An exposed phenylalanine on a strand of the target is the landmark of this site: each of the starting nanobody's CDR loops reaches its ring. The target is sirohydrochlorin cobaltochelatase from the Terrabacteria group, or possibly one domain of it.

Target sequence: MTKMVYSPRFARELSRVASARVDQKIYDTLDIIEAVPSIGSRNIPRMIQVEFGEGVLKMVVDPFDIFYEYFDALDTVYVYTLVFQRQAR

Starting nanobody: DVQLVESGGGLVQPGGSLRLSCAASGFTLSTYYMSWFRQAPGKEREFIGAILRPGDYTYYADSEKGRFTISRDNSKNTLYLQMNSLRPEDTAVYYCAAIGGKFSTKAEEYDYWGQGTLVTVSS

Backbone model:
């Protein structure tokens, strides 16, 4: 069973989610990541790639993006952050 | 050019502590996964643990769990291995290594290696 590890930043950002519907979608998406860790997109904004490196993956849960990495040698997912999509384009 | 230089090895008594350093140059720590390995006489290089870039997530081999701590100092571009409760079987050459692609615990997959620093645990 894949180990899911959540950064303090992700936990903090998740606590700020006000919508119960969006909150549930985030949890459902984390379950999908646990089941198929490689599912995320490699189409990563440059600032995110600079901060988290080339292994970072993205899952979209409108209005947020979940950024994470899968360490297959450890069978572990590390969830870096939850970012509001409406940031500058 | 990526360069890794270990230091801090030496002779220590059983039960003692030692802190190893790995000075890195030629890359930023966030670009690579950094790991510690060791090689005892007559044995293959053994994975000890890693600091998994960003967020300072650390992972340790089960055999070293609880005795060793990996940390880094970004201002000095330096990785550390704090070793406590040392035993004679910890005697080995300790290596710092870096891998820029997919993370691995297998020594043969690492791109960059330091020269090693000898740790001897003996009465």
């Amino acid at each position: 069973m894949t180990k899911m590890v959540y950064s303090p930043r992700f936990a903090r950002e998740l606590s700020r989610v006000a919508s119960a519907r969006v909150d549930q979608k985030i949890y459902d998406t984390l379950d999908i990541i646990e089941a198929v860790p490689s599912i995320g997109s490699r189409n990563i904004p440059r600032m995110i790639q600079v901060e988290f490196g080339e292994g970072v993956l993205k899952m979209v849960v409108d209005p947020f993006d979940i950024f994470y990495e899968y360490f297959d040698a450890l069978d572990t997912v590390y969830v870096y952050t939850l970012v509001f999509q409406r940031q500058a384009r | 050019d990526v360069q890794l230089v270990e230091s801090g090895g030496g002779l220590v008594q059983p039960g003692g502590s030692l802190r190893l350093s790995c000075a890195a140059s030629g890359f930023t720590l966030s670009t690579y996964y950094m790991s510690w390995f060791r090689q005892a006489p007559g044995k293959e290089r053994e994975f000890i643990g890693a600091i998994l870039r960003p967020g300072d997530y650390t992972y340790y081999a089960d055999s070293e769990k609880g005795r060793f701590t990996i940390s880094r100092d970004n201002s000095k571009n330096t990785l550390y291995l704090q070793m406590n409760s040392l035993r004679p079987e910890d005697t080995a050459v300790y290596y710092c290594a870096a891998i820029g692609g997919k993370f691995s615990t297998k020594a043969e997959e690492y791109d960059y290696w330091g020269q090693g620093t000898l740790v001897t645990v003996s009465s």

The structures and the direction of every shift in binding are computed, with no measurement to confirm them. Numbering runs sequentially along each chain rather than by an antibody scheme. Every change is in the binder, and each mutant is made from and compared with the parent, the best design so far.

Binder Tyr33 in CDR1 hydrogen-bonds to target Glu69 and rests against that landmark, Phe71. What does a smaller ring, p.Tyr33His, do here?

Result: The modelled interface holds about level, and the parent stays. His33 keeps the Phe71 contact but loses the hydrogen bond, which suggests that the bond to Glu69 contributes little.

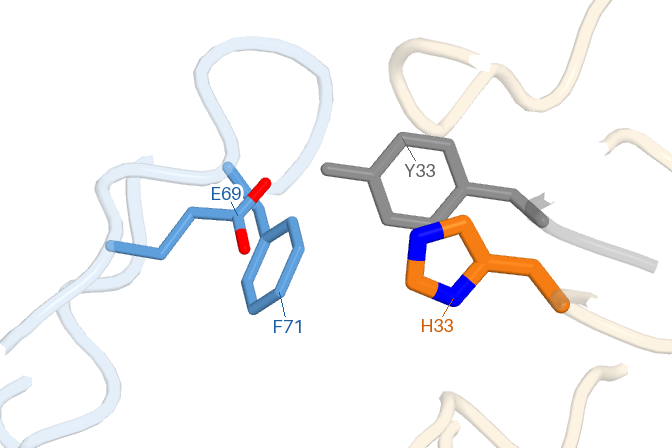
The change p.Tyr33His beside target Glu69 and Phe71, with the old side chain gray, the new one orange and target residues blue. Each close-up shows one of several predicted models, with close polar atoms joined by dashes; the discussion ignores those that don't recur across predictions.

In CDR3, binder Phe103 lies against target Phe71 and Leu74. How does another hydrophobic side chain, p.Phe103Leu, compare?

Result: The modelled interface deteriorates. The mutant cannot be placed reliably on the target, so its contacts are unknown; leucine probably covers this patch less fully than a flat ring.

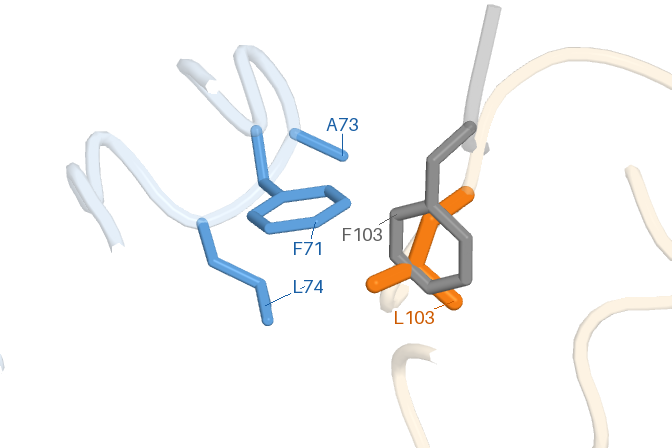
The change p.Phe103Leu with target Phe71, Ala73 and Leu74.

In CDR2, binder Pro54 meets target Tyr80, while binder Tyr57 spans target Val5, Thr76 and Tyr78. What follows from p.Pro54Asp + p.Tyr57His?

Result: The pair makes the modelled interface deteriorate, leaving no dependable pose. More polar side chains may pack poorly on these strands, though either change could be responsible.

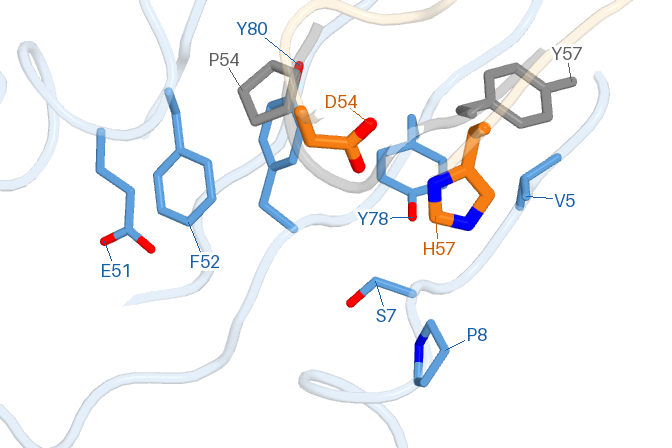
The changes p.Pro54Asp + p.Tyr57His, laid onto the parent's pose near target Val5, Tyr78 and Tyr80.

Binder Ile99 has no lasting target contact, and its CDR3 neighbour Thr105 only grazes target Ala73 and Leu74. How does p.Ile99Ala + p.Thr105Ser fare?

Result: The modelled interface deteriorates, and the binder's placement becomes uncertain. Direct contacts explain little here; the trimmed side chains may have supported the loop's shape.

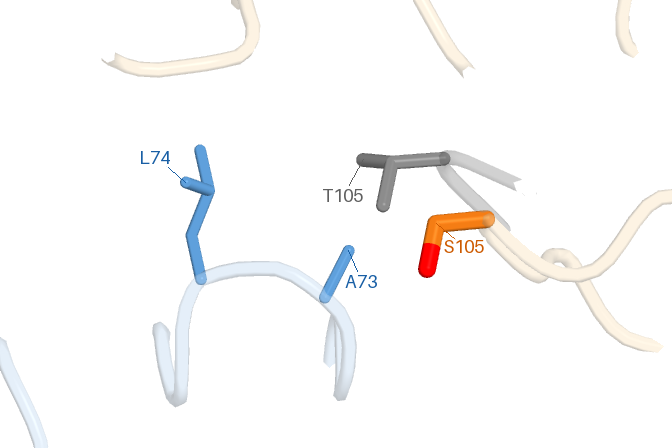
The change p.Thr105Ser beside target Ala73 and Leu74.

Binder Tyr33 engages target Glu69 and Phe71, and binder Tyr59 in CDR2 leans on target Leu74. What comes of a positive charge and a larger ring, p.Tyr33Lys + p.Tyr59Trp?

Result: The modelled interface deteriorates, with no trustworthy pose to inspect. Lysine might in principle pair with Glu69, but losing the ring beside Phe71 or crowding Leu74 with tryptophan could cost more.

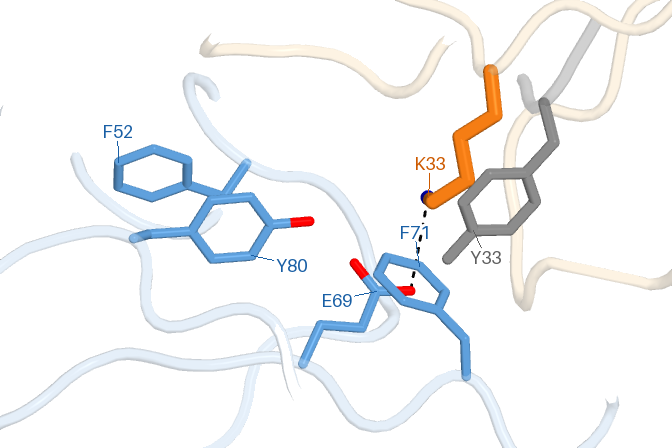
The change p.Tyr33Lys among target Phe52, Glu69, Phe71 and Tyr80.

Binder Ser30 in CDR1 skims target Val50, Glu51 and Gly53; in CDR2, Leu52 touches target Phe71 and Pro54 touches target Tyr80. What happens with p.Ser30Tyr + p.Leu52Ile + p.Pro54Ile?

Result: Together they make the modelled interface deteriorate. No clear binding geometry emerges. Isoleucine branches close to the backbone and may fit CDR2 badly, but the bulky Tyr30 is also a suspect.

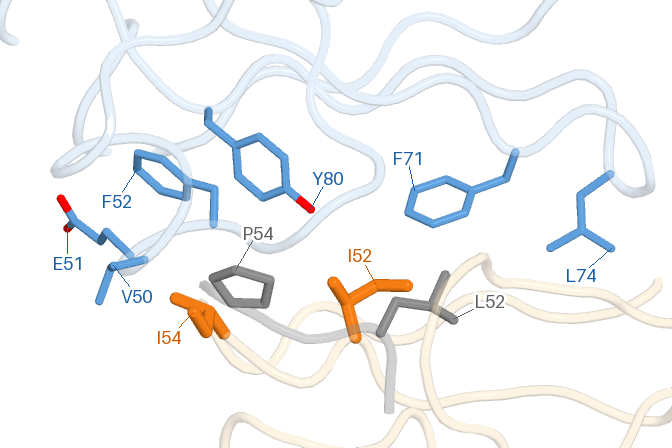
The changes p.Leu52Ile + p.Pro54Ile near target Phe52, Phe71 and Tyr80.

What about p.Tyr33His + p.Pro54Glu + p.Thr105Ser? In the parent, Tyr33 meets target Glu69 and Phe71, Pro54 meets target Tyr80, and Thr105 brushes target Ala73 and Leu74.

Result: The modelled interface deteriorates, and the new contacts are unresolved. Since His33 alone is about neutral, the cost probably lies with Glu54, Ser105 or both.

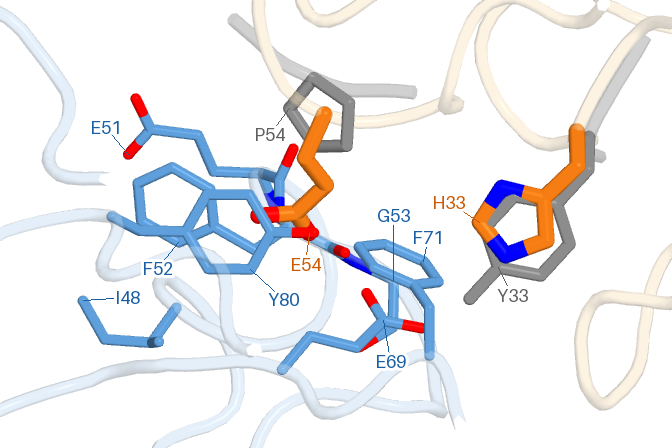
The changes p.Tyr33His + p.Pro54Glu, laid onto the parent's pose near target Glu69, Phe71 and Tyr80.

Binder Leu29 in CDR1 makes no consistent target contact, and Gly55 in CDR2 just reaches target Tyr78. What is the effect of p.Leu29Ile + p.Gly55Asp?

Result: The modelled interface improves, and this mutant becomes the parent. Asp55 lies against Tyr78 and hydrogen-bonds to it, a natural pairing for a carboxylate and a tyrosine. That plausibly explains the gain, although Ile29 is not tested separately.

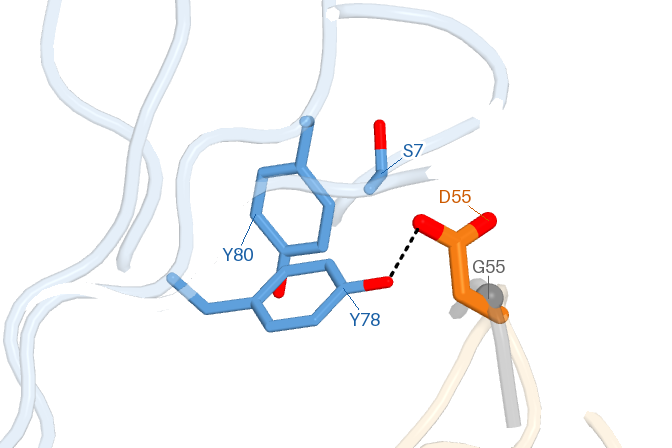
The change p.Gly55Asp with target Ser7, Tyr78 and Tyr80.

Binder Tyr33 contacts target Glu69 and Phe71, Arg53 in CDR2 lightly touches target Gly53 and Tyr80, and binder Ile99 has no regular target partner. Where does p.Tyr33Gln + p.Arg53Trp + p.Ile99Ala lead?

Result: The modelled interface deteriorates sharply, without a credible pose. A lost ring at 33, added bulk at 53 and weaker loop support at 99 could each contribute.

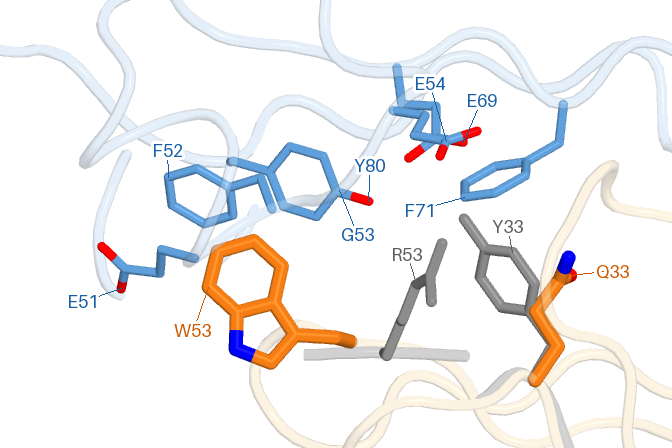
The changes p.Tyr33Gln + p.Arg53Trp, laid onto the parent's pose near target Gly53, Glu69, Phe71 and Tyr80.

In this parent, Tyr57 covers target Val5 and Tyr78. How does the site respond to p.Tyr57Arg?

Result: With this single change the modelled interface deteriorates. The pose is uncertain, but a flexible, charged chain seems a poor substitute for a ring on this largely nonpolar surface, especially with target Lys3 nearby.

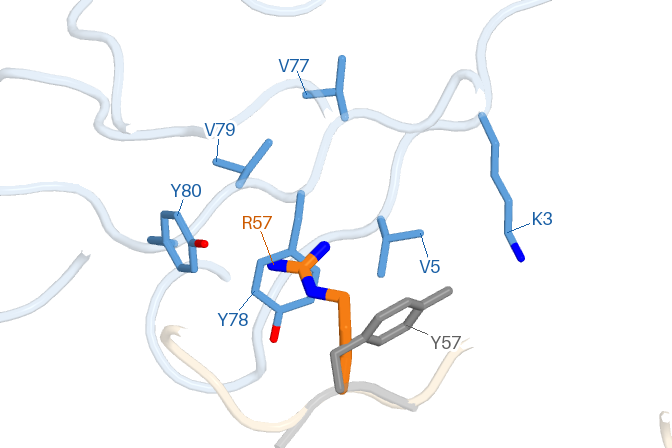
The change p.Tyr57Arg, laid onto the parent's pose near target Lys3, Val5 and Tyr78.

Binder Thr31 in CDR1 and Ala107 in CDR3 lack stable target contacts, whereas Tyr33 reaches target Glu69 and Phe71. What does p.Thr31Ser + p.Tyr33His + p.Ala107Pro bring?

Result: The modelled interface improves greatly, and all three changes pass into the new parent. His33 retains only Phe71, and Ser31 and Pro107 gain no steady contact, but binder Arg53 now hydrogen-bonds to the backbone of target Phe52. The changed residues' contacts do not explain the gain. As His33 alone was neutral earlier, loop shape may be involved, perhaps through proline stiffening CDR3.

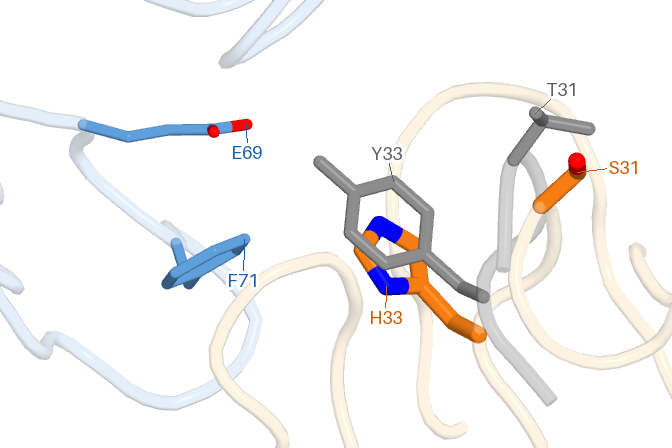
The changes p.Thr31Ser + p.Tyr33His with target Glu69 and Phe71.

Binder Lys102 in CDR3 forms a salt bridge with target Asp72. What happens with p.Lys102His?

Result: The modelled interface improves, so His102 is carried forward. A hydrogen bond to Asp72 replaces the salt bridge. Exposed charge pairs are often worth little, and the less flexible histidine may be cheaper to hold in place and to strip of water.

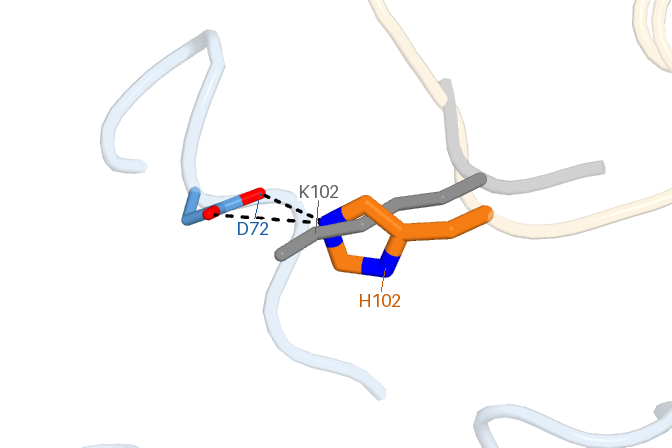
The change p.Lys102His beside target Asp72.

Binder Arg53 bonds to the backbone of target Phe52, binder His102 bonds to target Asp72, and Asp56 in CDR2 has no persistent target contact. How does p.Arg53Leu + p.Asp56Ser + p.His102Tyr compare?

Result: The modelled interface deteriorates severely, and no reliable pose remains. Leucine cannot supply arginine's hydrogen bond, and tyrosine may be too long to meet Asp72, though the individual effects cannot be separated.

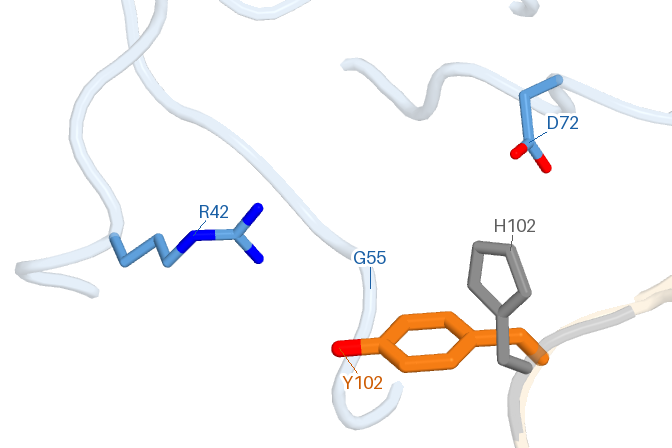
The change p.His102Tyr, laid onto the parent's pose near target Arg42, Gly55 and Asp72.

Binder Pro54 now nestles against target Phe52 and Tyr80. What does an aromatic side chain, p.Pro54Tyr, do among these rings?

Result: A large deterioration of the modelled interface follows. The contacts cannot be read with confidence, but proline's compact shape or its restraint on the backbone probably matters, consistent with the earlier mutants carrying Asp, Ile or Glu here.

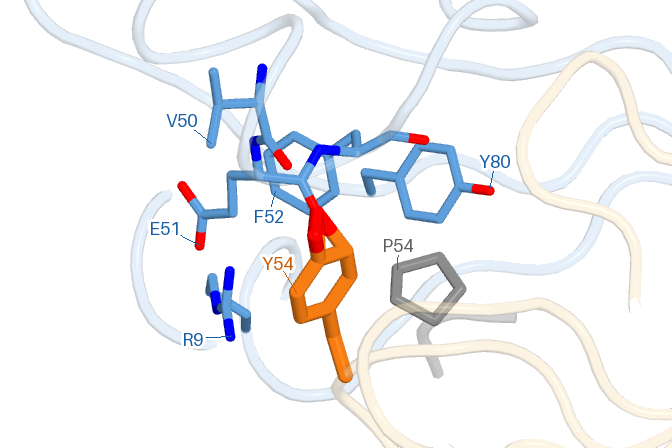
The change p.Pro54Tyr with target Glu51, Phe52 and Tyr80.

Binder Thr105 makes only glancing contact with target Ala73 and Leu74. What does p.Thr105Ser do by itself?

Result: The modelled interface deteriorates steeply. Ser105 still brushes Ala73 but no longer Leu74. So faint a contact hardly explains the loss; threonine's methyl group may also help to organise CDR3.

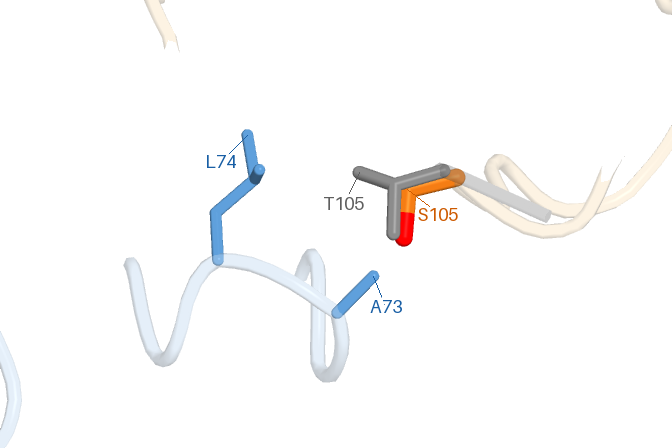
The change p.Thr105Ser next to target Ala73 and Leu74.

Binder Leu52 sits against target Phe71. What follows when p.Leu52Phe sets ring beside ring?

Result: Here the modelled interface deteriorates greatly, and the binder has no well-defined placement. The space seems to suit leucine's shape, a reading that also fits the earlier mutant containing Ile52.

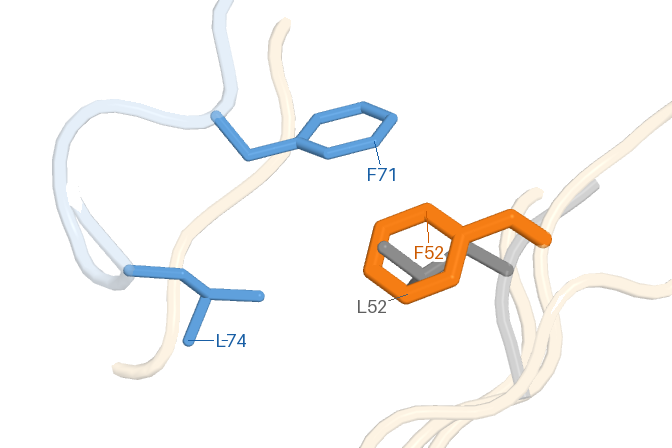
The change p.Leu52Phe with target Phe71 and Leu74.

Binder Phe103 now covers target Phe71, Ala73 and Leu74. What does an added hydroxyl, p.Phe103Tyr, do?

Result: The modelled interface is essentially unchanged, and the parent keeps Phe103. Tyrosine touches the same residues. Set beside the leucine mutant, this suggests that the aromatic ring is what counts.

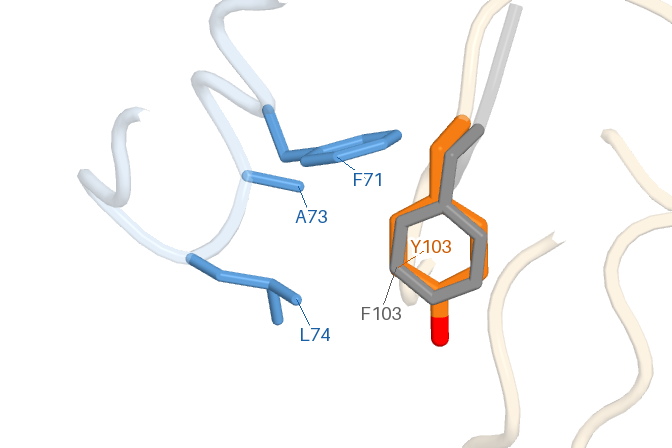
The change p.Phe103Tyr with target Phe71, Ala73 and Leu74.

Binder Asp55 hydrogen-bonds to target Tyr78 and presses on it and Tyr80. Binder Tyr57 bonds to target Lys3 while covering Val5, Thr76 and Tyr78, and binder Phe103 lies on target Phe71, Ala73 and Leu74. What comes of p.Asp55Tyr + p.Tyr57Leu + p.Phe103Leu?

Result: The modelled interface deteriorates heavily, with no convincing pose. Losing the rings at 57 and 103 is a likely cause, given the earlier single changes, and removing the carboxylate may add to it.

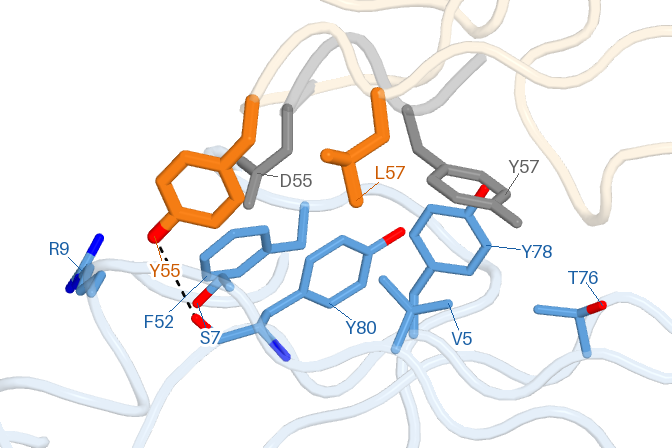
The changes p.Asp55Tyr + p.Tyr57Leu near target Val5, Thr76, Tyr78 and Tyr80.

The best design overall carries p.Leu29Ile + p.Thr31Ser + p.Tyr33His + p.Gly55Asp + p.Lys102His + p.Ala107Pro. Its modelled interface improves greatly on the starting one, although the predicted structure of that interface is only moderately certain.

Final nanobody: DVQLVESGGGLVQPGGSLRLSCAASGFTISSYHMSWFRQAPGKEREFIGAILRPDDYTYYADSEKGRFTISRDNSKNTLYLQMNSLRPEDTAVYYCAAIGGHFSTKPEEYDYWGQGTLVTVSS

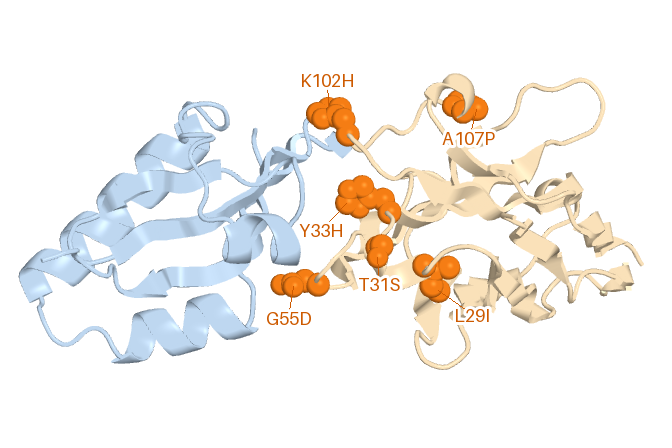
The whole final complex, with the target pale blue, the binder pale orange and side chains that differ from the start as orange spheres.

What, then, does this target want from a binder? Around target Phe71 and Leu74, the predictions favor closely fitted packing: leucine at binder position 52, Phe or Tyr at 103, and His or Tyr at 33, with Tyr59 alongside. Along the target's strands they favor a compact Pro54 against target Tyr80 and an aromatic Tyr57 over target Val5 and Tyr78.

The favored polar contacts run from binder His102 to target Asp72, from binder Asp55 to target Tyr78, and from binder Arg53 to the backbone of target Phe52; only the first is tested by a single change. Binder Thr105 is strongly preferred to serine despite its slight contact, while Ile29, Ser31 and Pro107 accompany gains without individual proof.

The predictions disfavor large rings at binder positions 52 and 54, arginine at 57, leucine at 103 and trimming of Thr105. On this surface, shape appears to matter more than added bulk or charge.